Engineer: The target is a DUF4326 domain-containing protein from Mycobacteriaceae: MPERIQRKRTKGWKTPMCSCGCGTPARYVGRPGKWGNPFQVIETTPGHWSVIDENDVDYTEPPGGWTNKQRAMWKATGLYHNELVQWSEKHMMLPELRGHDLVCWCPLDSPCHADVLLHHANWDDAHA

The starting antibody Fv, numbered sequentially along its heavy (H:) and light (L:) chains, is: VH: QVQLQQSGPELVKPGASVKMSCKASGYNFTLYFMGWVKQRTGQGLEWIGEILPKFSFTYYNEKFKDKATLTADKSSNTAYMQLSSLTSEDSAVYFCARDLSMVIDHYAYWGQGTTVTVSS VL: DIELTQSPASLSASVGETVTITCRASGNIRNNLAWYQQKQGKSPQLLVYKASNLADGVPSRFSGSGSGTQYSLKINSLQPEDFGSYYCQHDGGDDPHTFGGGTKLEIK

Predicted structure:
Amino acid sequence: MPERIQRKRTKGWKTPMCSCGCGTPARYVGRPGKWGNPFQVIETTPGHWSVIDENDVDYTEPPGGWTNKQRAMWKATGLYHNELVQWSEKHMMLPELRGHDLVCWCPLDSPCHADVLLHHANWDDAHA
Amino acid sequence: QVQLQQSGPELVKPGASVKMSCKASGYNFTLYFMGWVKQRTGQGLEWIGEILPKFSFTYYNEKFKDKATLTADKSSNTAYMQLSSLTSEDSAVYFCARDLSMVIDHYAYWGQGTTVTVSS
Amino acid sequence: DIELTQSPASLSASVGETVTITCRASGNIRNNLAWYQQKQGKSPQLLVYKASNLADGVPSRFSGSGSGTQYSLKINSLQPEDFGSYYCQHDGGDDPHTFGGGTKLEIK
Repeated sequence: MPERIQRKRTKGWKTPMCSCGCGTPARYVGRPGKWGNPFQVIETTPGHWSVIDENDVDYTEPPGGWTNKQRAMWKATGLYHNELVQWSEKHMMLPELRGHDLVCWCPLDSPCHADVLLHHANWDDAHA
Repeated sequence: QVQLQQSGPELVKPGASVKMSCKASGYNFTLYFMGWVKQRTGQGLEWIGEILPKFSFTYYNEKFKDKATLTADKSSNTAYMQLSSLTSEDSAVYFCARDLSMVIDHYAYWGQGTTVTVSS
Repeated sequence: DIELTQSPASLSASVGETVTITCRASGNIRNNLAWYQQKQGKSPQLLVYKASNLADGVPSRFSGSGSGTQYSLKINSLQPEDFGSYYCQHDGGDDPHTFGGGTKLEIK
């Protein structure tokens, strides 16, 4: 089963080999790159998180931002999903991720666009 | 197509607990919040809380945090709500509901409701 | 927490009339407001999302409007099937999702 892997900044950390047995490292899906999430979770005031894209468009729903970071992270993940399903080239691109572990910076106990990518690359949904 | 099938009616005594279910189909169960809503006979709608199954994130209306416990079984695509220490005030219809999309947090898909009757 | 004050609590109208139901929020909710219709004995049905967008299958005689703290649902040329209860809902971010108290729309 392909998994999400958290990239670390610790000294000596290396991208592990993909668990599929392909002989290549797990796939990085963070920024910069075509799989990166353009919807960023930013702490705009202490204890409050906003979701803002690369063009400074604000997607934050509660006035002043979410006080629960995981809700903001899930909003960013949902926005990524919405963009991915509308991406005309995704059918040609997603196969490169199929069966491979995916690497990003997000903590494993938190929402991440890599969860969306794992789903769409491996468990295609009739509505995706 | 998205469908939410809830468990059948419950007749329970004061002080007991009840656990009801909401079985989801037609979408990726783990990636959407499942909400729970209470409606007493002839009354309005009250939001109880919601759960995100992939991470077991739960968010509760403060009024219900000591009354309701939300869980999910990802392998069976089933969300559960347990109500504890039942009183006559807990007699109601309880709905599960899913958001329209991962972006739009308005409940577009509703279960048929589970009626709970608390009687001595 | 955001509170929603829905008015009127009940409304009597005739087929063919136009009615407006209002929902006032205790703070700015940035158009994160839904409208639901509920017929007796049934589950609620989404009519409007994000203040002004009609859900699929909803007749065009329904419309939502508003911004900030003031929102409205308008029903043009009432039909027999439009009688029932109507609720607004805010999806409050961190805080509990909040429903308005409801409006019962009855045939006159």

Analyst: All structures and outcomes here are computed predictions of the binding interface, not measurements.

Engineer: What does H:M102L, in CDR-H3, do in the first round?

Analyst: It is predicted to weaken binding greatly. H:Met102 lies against Trp74, Gly78 and His81 on a target helix, and leucine keeps the latter two but loses Trp74. The longer, unbranched methionine probably reaches where leucine cannot. The starting design remains the current lead.

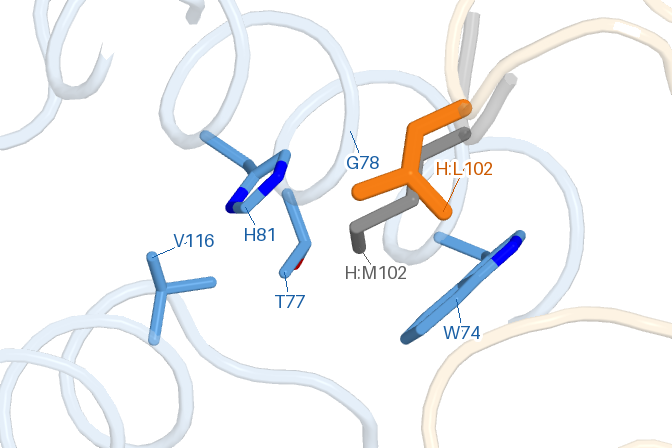
H:M102L is shown near target Trp74, Gly78 and His81, with the old side chain gray, the new one orange and target residues blue. Dashes in these pictures mark polar contacts in a single prediction; the description keeps to bonds found in a majority of the models.

Engineer: What about H:L52I, in CDR-H2?

Analyst: The modelled interaction gets weaker, so leucine stays. Both isomers touch target Trp74, but nearby H:Phe57 trades target Pro111 for Asn68. Branching closer to the backbone may disturb how this loop sits.

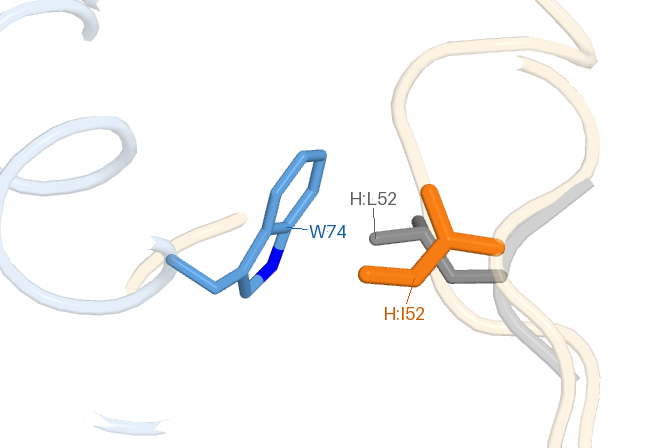
H:L52I is shown beside target Trp74.

Engineer: How does H:N28I, in CDR-H1, fare?

Analyst: It is predicted to strengthen binding and becomes the current lead. Isoleucine gives up the asparagine's hydrogen bond to target His119 but still rests against that residue, while the backbone of H:Leu31 gains a hydrogen bond to target Trp74. A nonpolar neighbor may suit the histidine ring better, or the loop may settle more favorably.

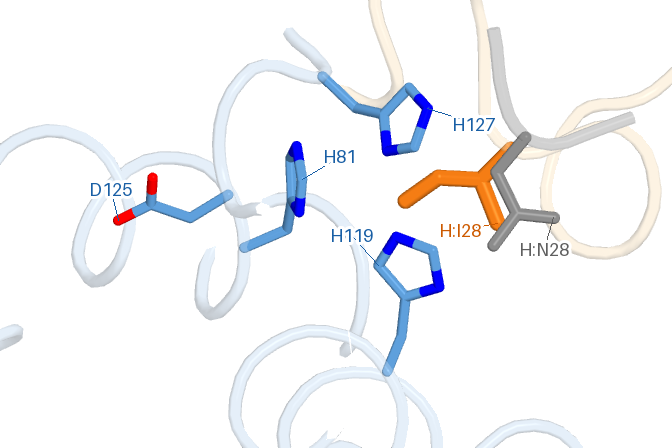
H:N28I is shown with target His81, His119, Asp125 and His127.

Engineer: What happens with H:F33W + L:K50G, in CDR-H1 and CDR-L2?

Analyst: This is expected to be a much weaker binder, and neither substitution is kept. In the current lead, H:Phe33 touches target Arg71 and Trp74, whereas the bulkier tryptophan retains only Trp74. Glycine removes the salt bridge from L:Lys50 to target Glu61. Either loss could matter, and this round cannot separate them.

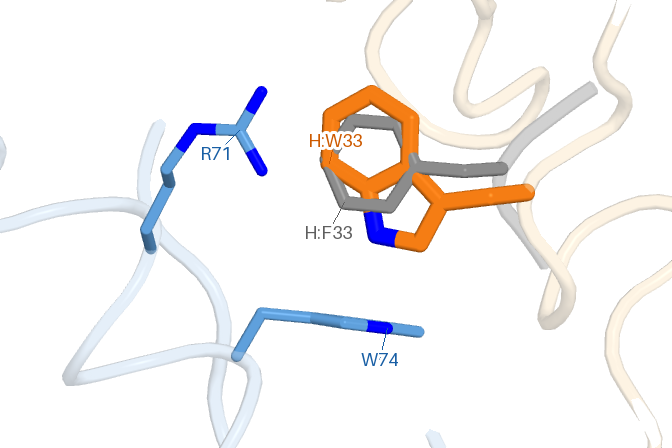
H:F33W is shown with target Arg71 and Trp74.

Engineer: And H:F55Y, in CDR-H2?

Analyst: The modelled interaction gets stronger, and tyrosine joins the current lead. Phenylalanine lies along the target loop at Asp109, Ser110 and Pro111. Tyrosine keeps Ser110 and Pro111, exchanges Asp109 for Asp115, and hydrogen-bonds to Asp115 and the backbone of target Cys112. Adding a hydroxyl while keeping the ring seems to outweigh the contacts lost between H:Phe33 and target Arg71, and between H:Lys54 and target Asp115.

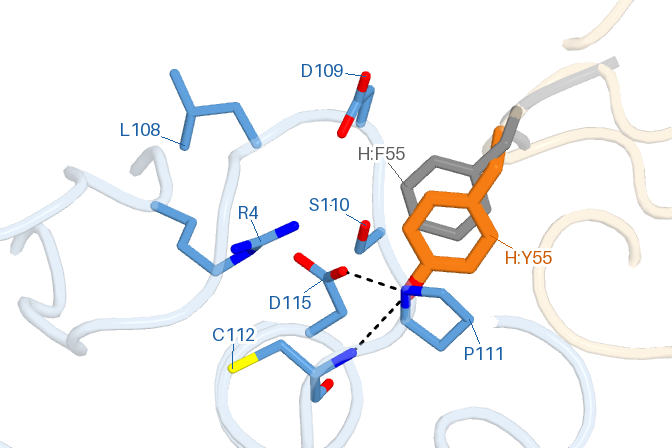
H:F55Y is shown with target Asp109, Ser110, Pro111, Cys112 and Asp115.

Engineer: What comes of H:Y59K + H:D105E, in CDR-H2 and CDR-H3?

Analyst: Predicted binding is about the same, so the current lead stands. Lysine loses the tyrosine's contact with target Arg71. Glutamate, longer than aspartate, forms a salt bridge with that arginine and touches target Trp74, though it remains near the like charge of target Glu61. H:Phe33 also regains Arg71. The gains and the loss may cancel.

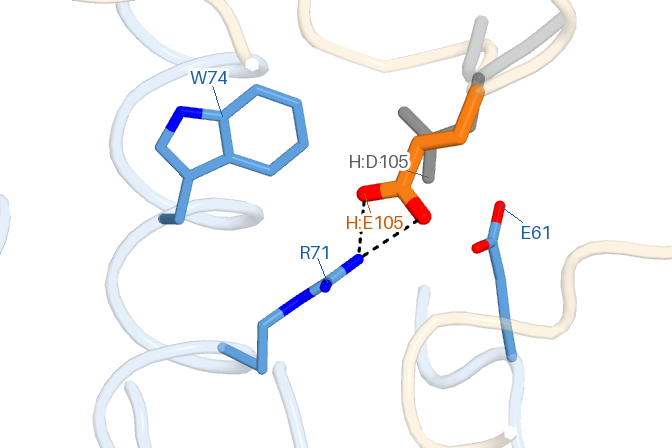
H:D105E is shown with target Glu61, Arg71 and Trp74.

Engineer: How about L:R30Q + L:K50R, in CDR-L1 and CDR-L2?

Analyst: The design is about as likely to bind, by the model, and the pair is not adopted. Glutamine keeps the contact L:Arg30 makes with target Pro63 but loses its hydrogen bond to the Thr60 backbone. L:Arg50 behaves like the lysine, pairing with target Glu61 while sitting near the positive target Lys75, so either cation appears to serve.

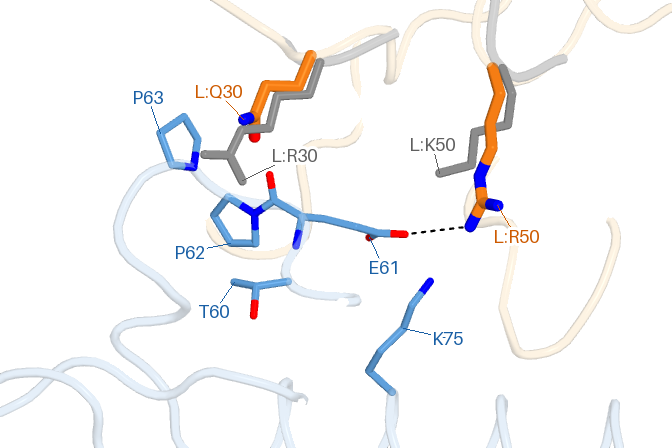
L:R30Q + L:K50R is shown with target Thr60, Glu61, Pro63 and Lys75.

Engineer: What does H:Y55G do in CDR-H2?

Analyst: It is predicted to weaken binding sharply, so tyrosine stays. Glycine only grazes target Asp109, giving up the ring's packing and the hydrogen bonds to Cys112 and Asp115. Neighbors shift too: H:Phe57 loses target Pro111, H:Leu31 loses target Val116, and H:Lys54 comes near the like charge of target Arg4. New contacts from H:Phe33 and H:Leu52 do not compensate, which suggests the tyrosine anchors this loop.

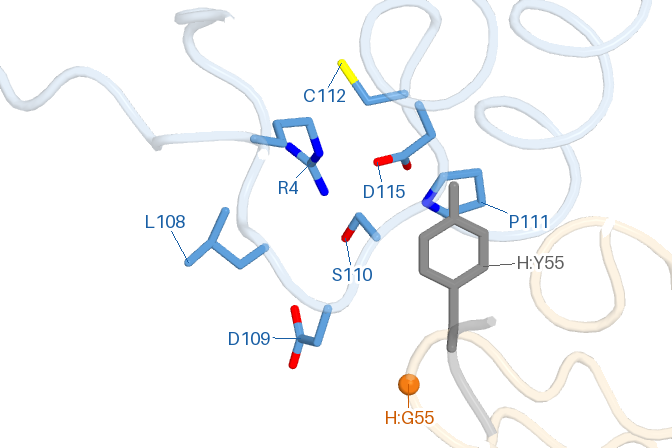
H:Y55G is shown with target Arg4, Asp109, Pro111, Cys112 and Asp115.

Engineer: What about H:L31F + H:K54L, in CDR-H1 and CDR-H2?

Analyst: This is expected to be a stronger binder, and both substitutions enter the current lead. H:Phe31 keeps target Val116 and adds His81 and His119, giving up the leucine's Asp115 contact and backbone hydrogen bond to Trp74. Where H:Lys54 only brushes target Asp115, leucine settles against Trp74. H:Tyr55 now reaches Trp74 as well, while H:Met102 loses target Thr77. Better nonpolar coverage of the target's rings is a plausible cause, but neither substitution can be credited alone.

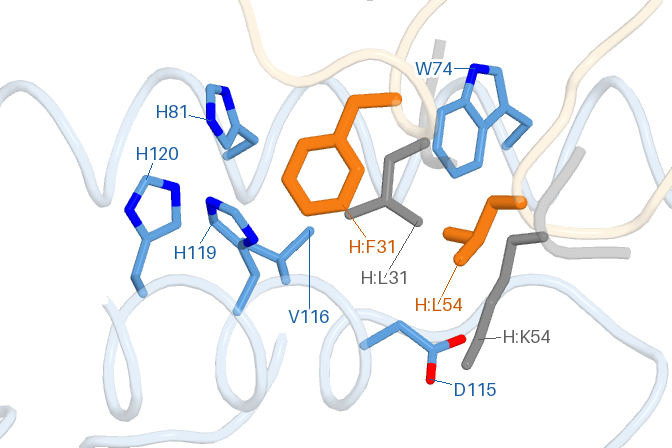
H:L31F + H:K54L is shown with target Trp74, His81, Asp115, Val116 and His119.

Engineer: How does H:L52Y, in CDR-H2, turn out?

Analyst: The design is far less likely to bind, by the model, and leucine is retained. Tyrosine still touches target Trp74, but H:Leu54 and H:Tyr55 both leave that ring, picking up target Asp115 and Asp109 respectively. H:Tyr55 also loses its hydrogen bond to target Cys112. As with isoleucine, a different shape here seems to displace the neighbors.

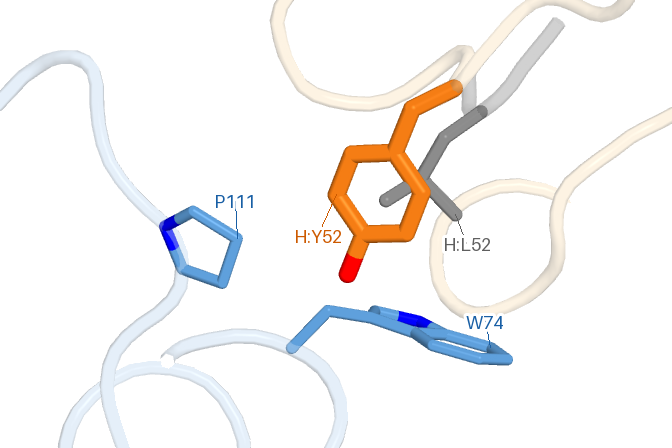
H:L52Y is shown with target Trp74 and Pro111.

Engineer: And L:D95S + L:H97Y, in CDR-L3?

Analyst: The modelled interaction is essentially unchanged, and neither is kept. These positions make no consistent contact with the target before or after, which probably explains why removing a charge and enlarging a ring matter so little.

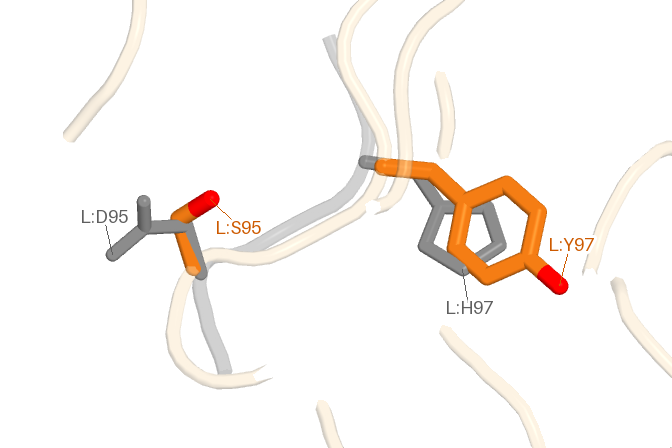
L:D95S + L:H97Y is shown with no target residue close enough to draw.

Engineer: What does L:G93S do in the same loop?

Analyst: Predicted binding stays level, so glycine remains. Serine preserves the backbone hydrogen bond to target Arg71, adds hydrogen bonds to Glu61 and Trp66, and touches Pro62. The new bonds may only repay the cost of taking polar groups out of water.

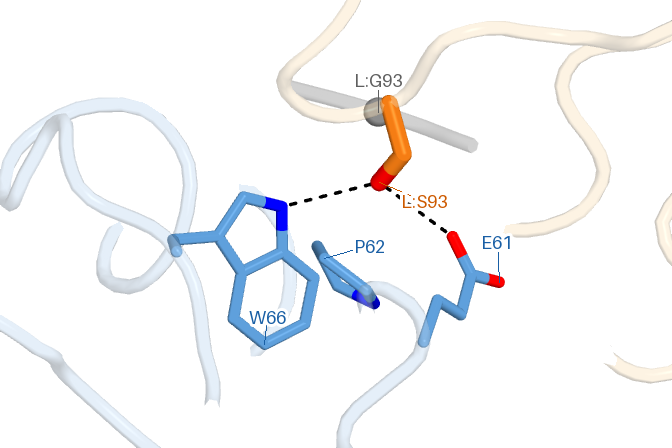
L:G93S is shown with target Glu61, Pro62 and Trp66.

Engineer: And L:G93R?

Analyst: It is expected to bind about as well as the current lead and is not carried forward. Arginine rests against target Pro62 and loses the backbone hydrogen bond to Arg71. The site appears to have room for a large side chain, and that bond seems dispensable.

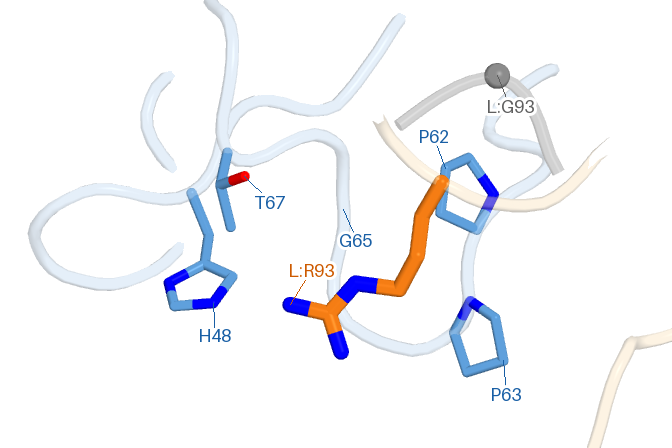
L:G93R is shown near target Pro62, Pro63, Gly65 and Thr67, with the old binder laid onto the new pose.

Engineer: What happens with H:A108G + L:G93S, in CDR-H3 and CDR-L3?

Analyst: The modelled interaction holds steady, as does the current lead. Neither alanine nor glycine at H:108 engages the target consistently. L:Ser93 again hydrogen-bonds to target Glu61, Trp66 and Arg71, and L:Arg30 gains a hydrogen bond to the backbone of target Pro62. The extra polar contacts bring no evident benefit.

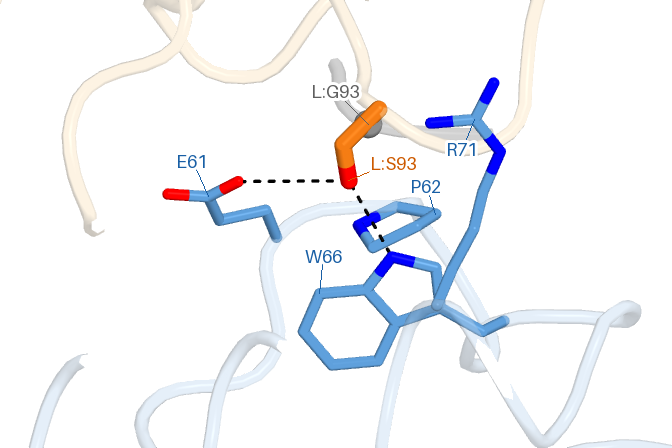
L:G93S is shown with target Glu61, Pro62, Trp66 and Arg71.

Engineer: How about L:G93N?

Analyst: It is no more or less likely to bind, by the model, so glycine stays. Asparagine keeps the backbone bond to target Arg71, adds a hydrogen bond to Glu61 and meets Pro62. With serine and arginine also neutral, this position looks permissive.

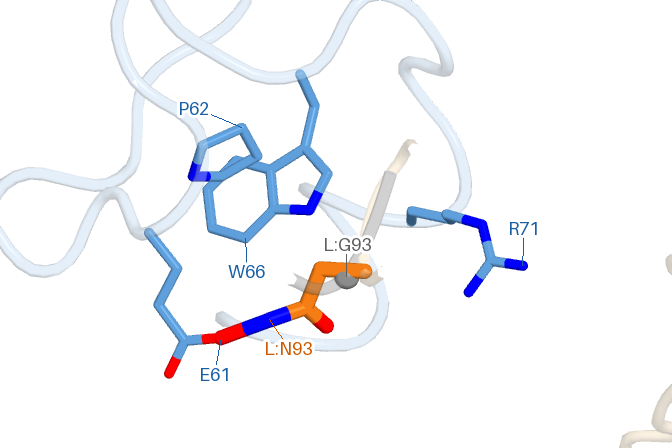
L:G93N is shown with target Glu61, Pro62, Trp66 and Arg71.

Engineer: What does H:Y59F, in CDR-H2, do?

Analyst: It is predicted to leave binding about the same, and tyrosine is retained. Phenylalanine still lies against target Arg71 and also touches Asn68, so the hydroxyl seems unnecessary here.

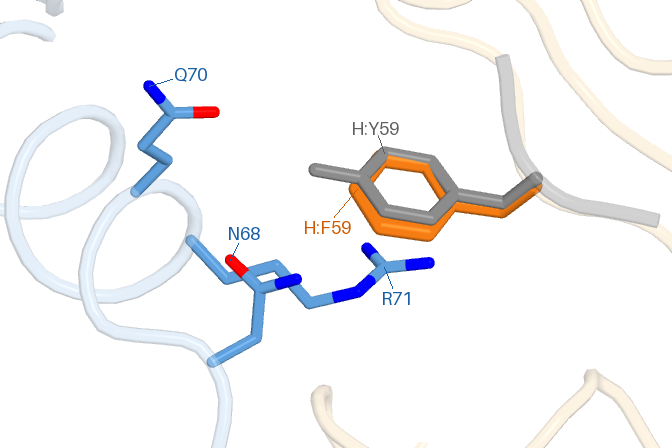
H:Y59F is shown with target Asn68, Gln70 and Arg71.

Engineer: Which design is best overall?

Analyst: The one carrying H:N28I + H:L31F + H:K54L + H:F55Y, which is expected to be a much stronger binder than the start and has a confidently predicted interface: VH: QVQLQQSGPELVKPGASVKMSCKASGYIFTFYFMGWVKQRTGQGLEWIGEILPLYSFTYYNEKFKDKATLTADKSSNTAYMQLSSLTSEDSAVYFCARDLSMVIDHYAYWGQGTTVTVSS VL: DIELTQSPASLSASVGETVTITCRASGNIRNNLAWYQQKQGKSPQLLVYKASNLADGVPSRFSGSGSGTQYSLKINSLQPEDFGSYYCQHDGGDDPHTFGGGTKLEIK

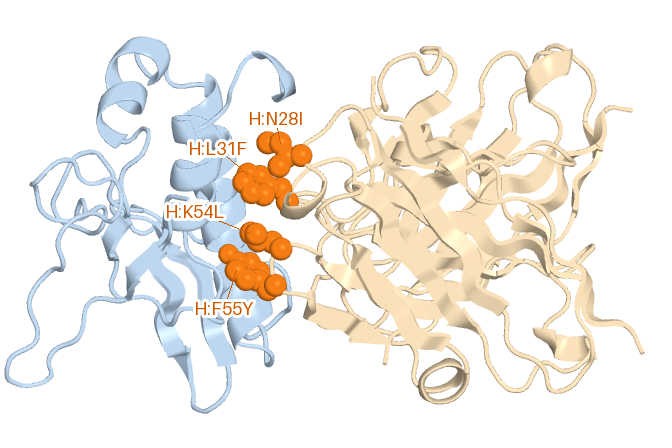
The whole final complex is shown with the target pale blue, the binder pale orange and the side chains that differ from the start as orange spheres.

Engineer: What does this target want from a binder?

Analyst: The predictions favor a closely fitted nonpolar surface around target Trp74, supplied by H:Phe33, H:Leu52, H:Leu54, H:Tyr55 and the flexible H:Met102. They favor hydrophobic side chains at H:28 and H:31 against target His119, although H:Phe31 and H:Leu54 are supported only as a pair. At H:55 they prefer tyrosine, which combines ring packing with hydrogen bonds to target Cys112 and Asp115.

Around that core, the best design keeps salt bridges from H:Glu50 to target Arg71 and from L:Lys50 to target Glu61. H:Phe57, H:Val103 and L:Asp94 also make contact, but no round varies them. Extra hydrogen bonds from L:93 bring no predicted gain.

The predictions disfavor replacing H:Met102 with leucine, reshaping H:Leu52 to isoleucine or tyrosine, removing the ring at H:55, and enlarging H:Phe33 while stripping the charge from L:Lys50.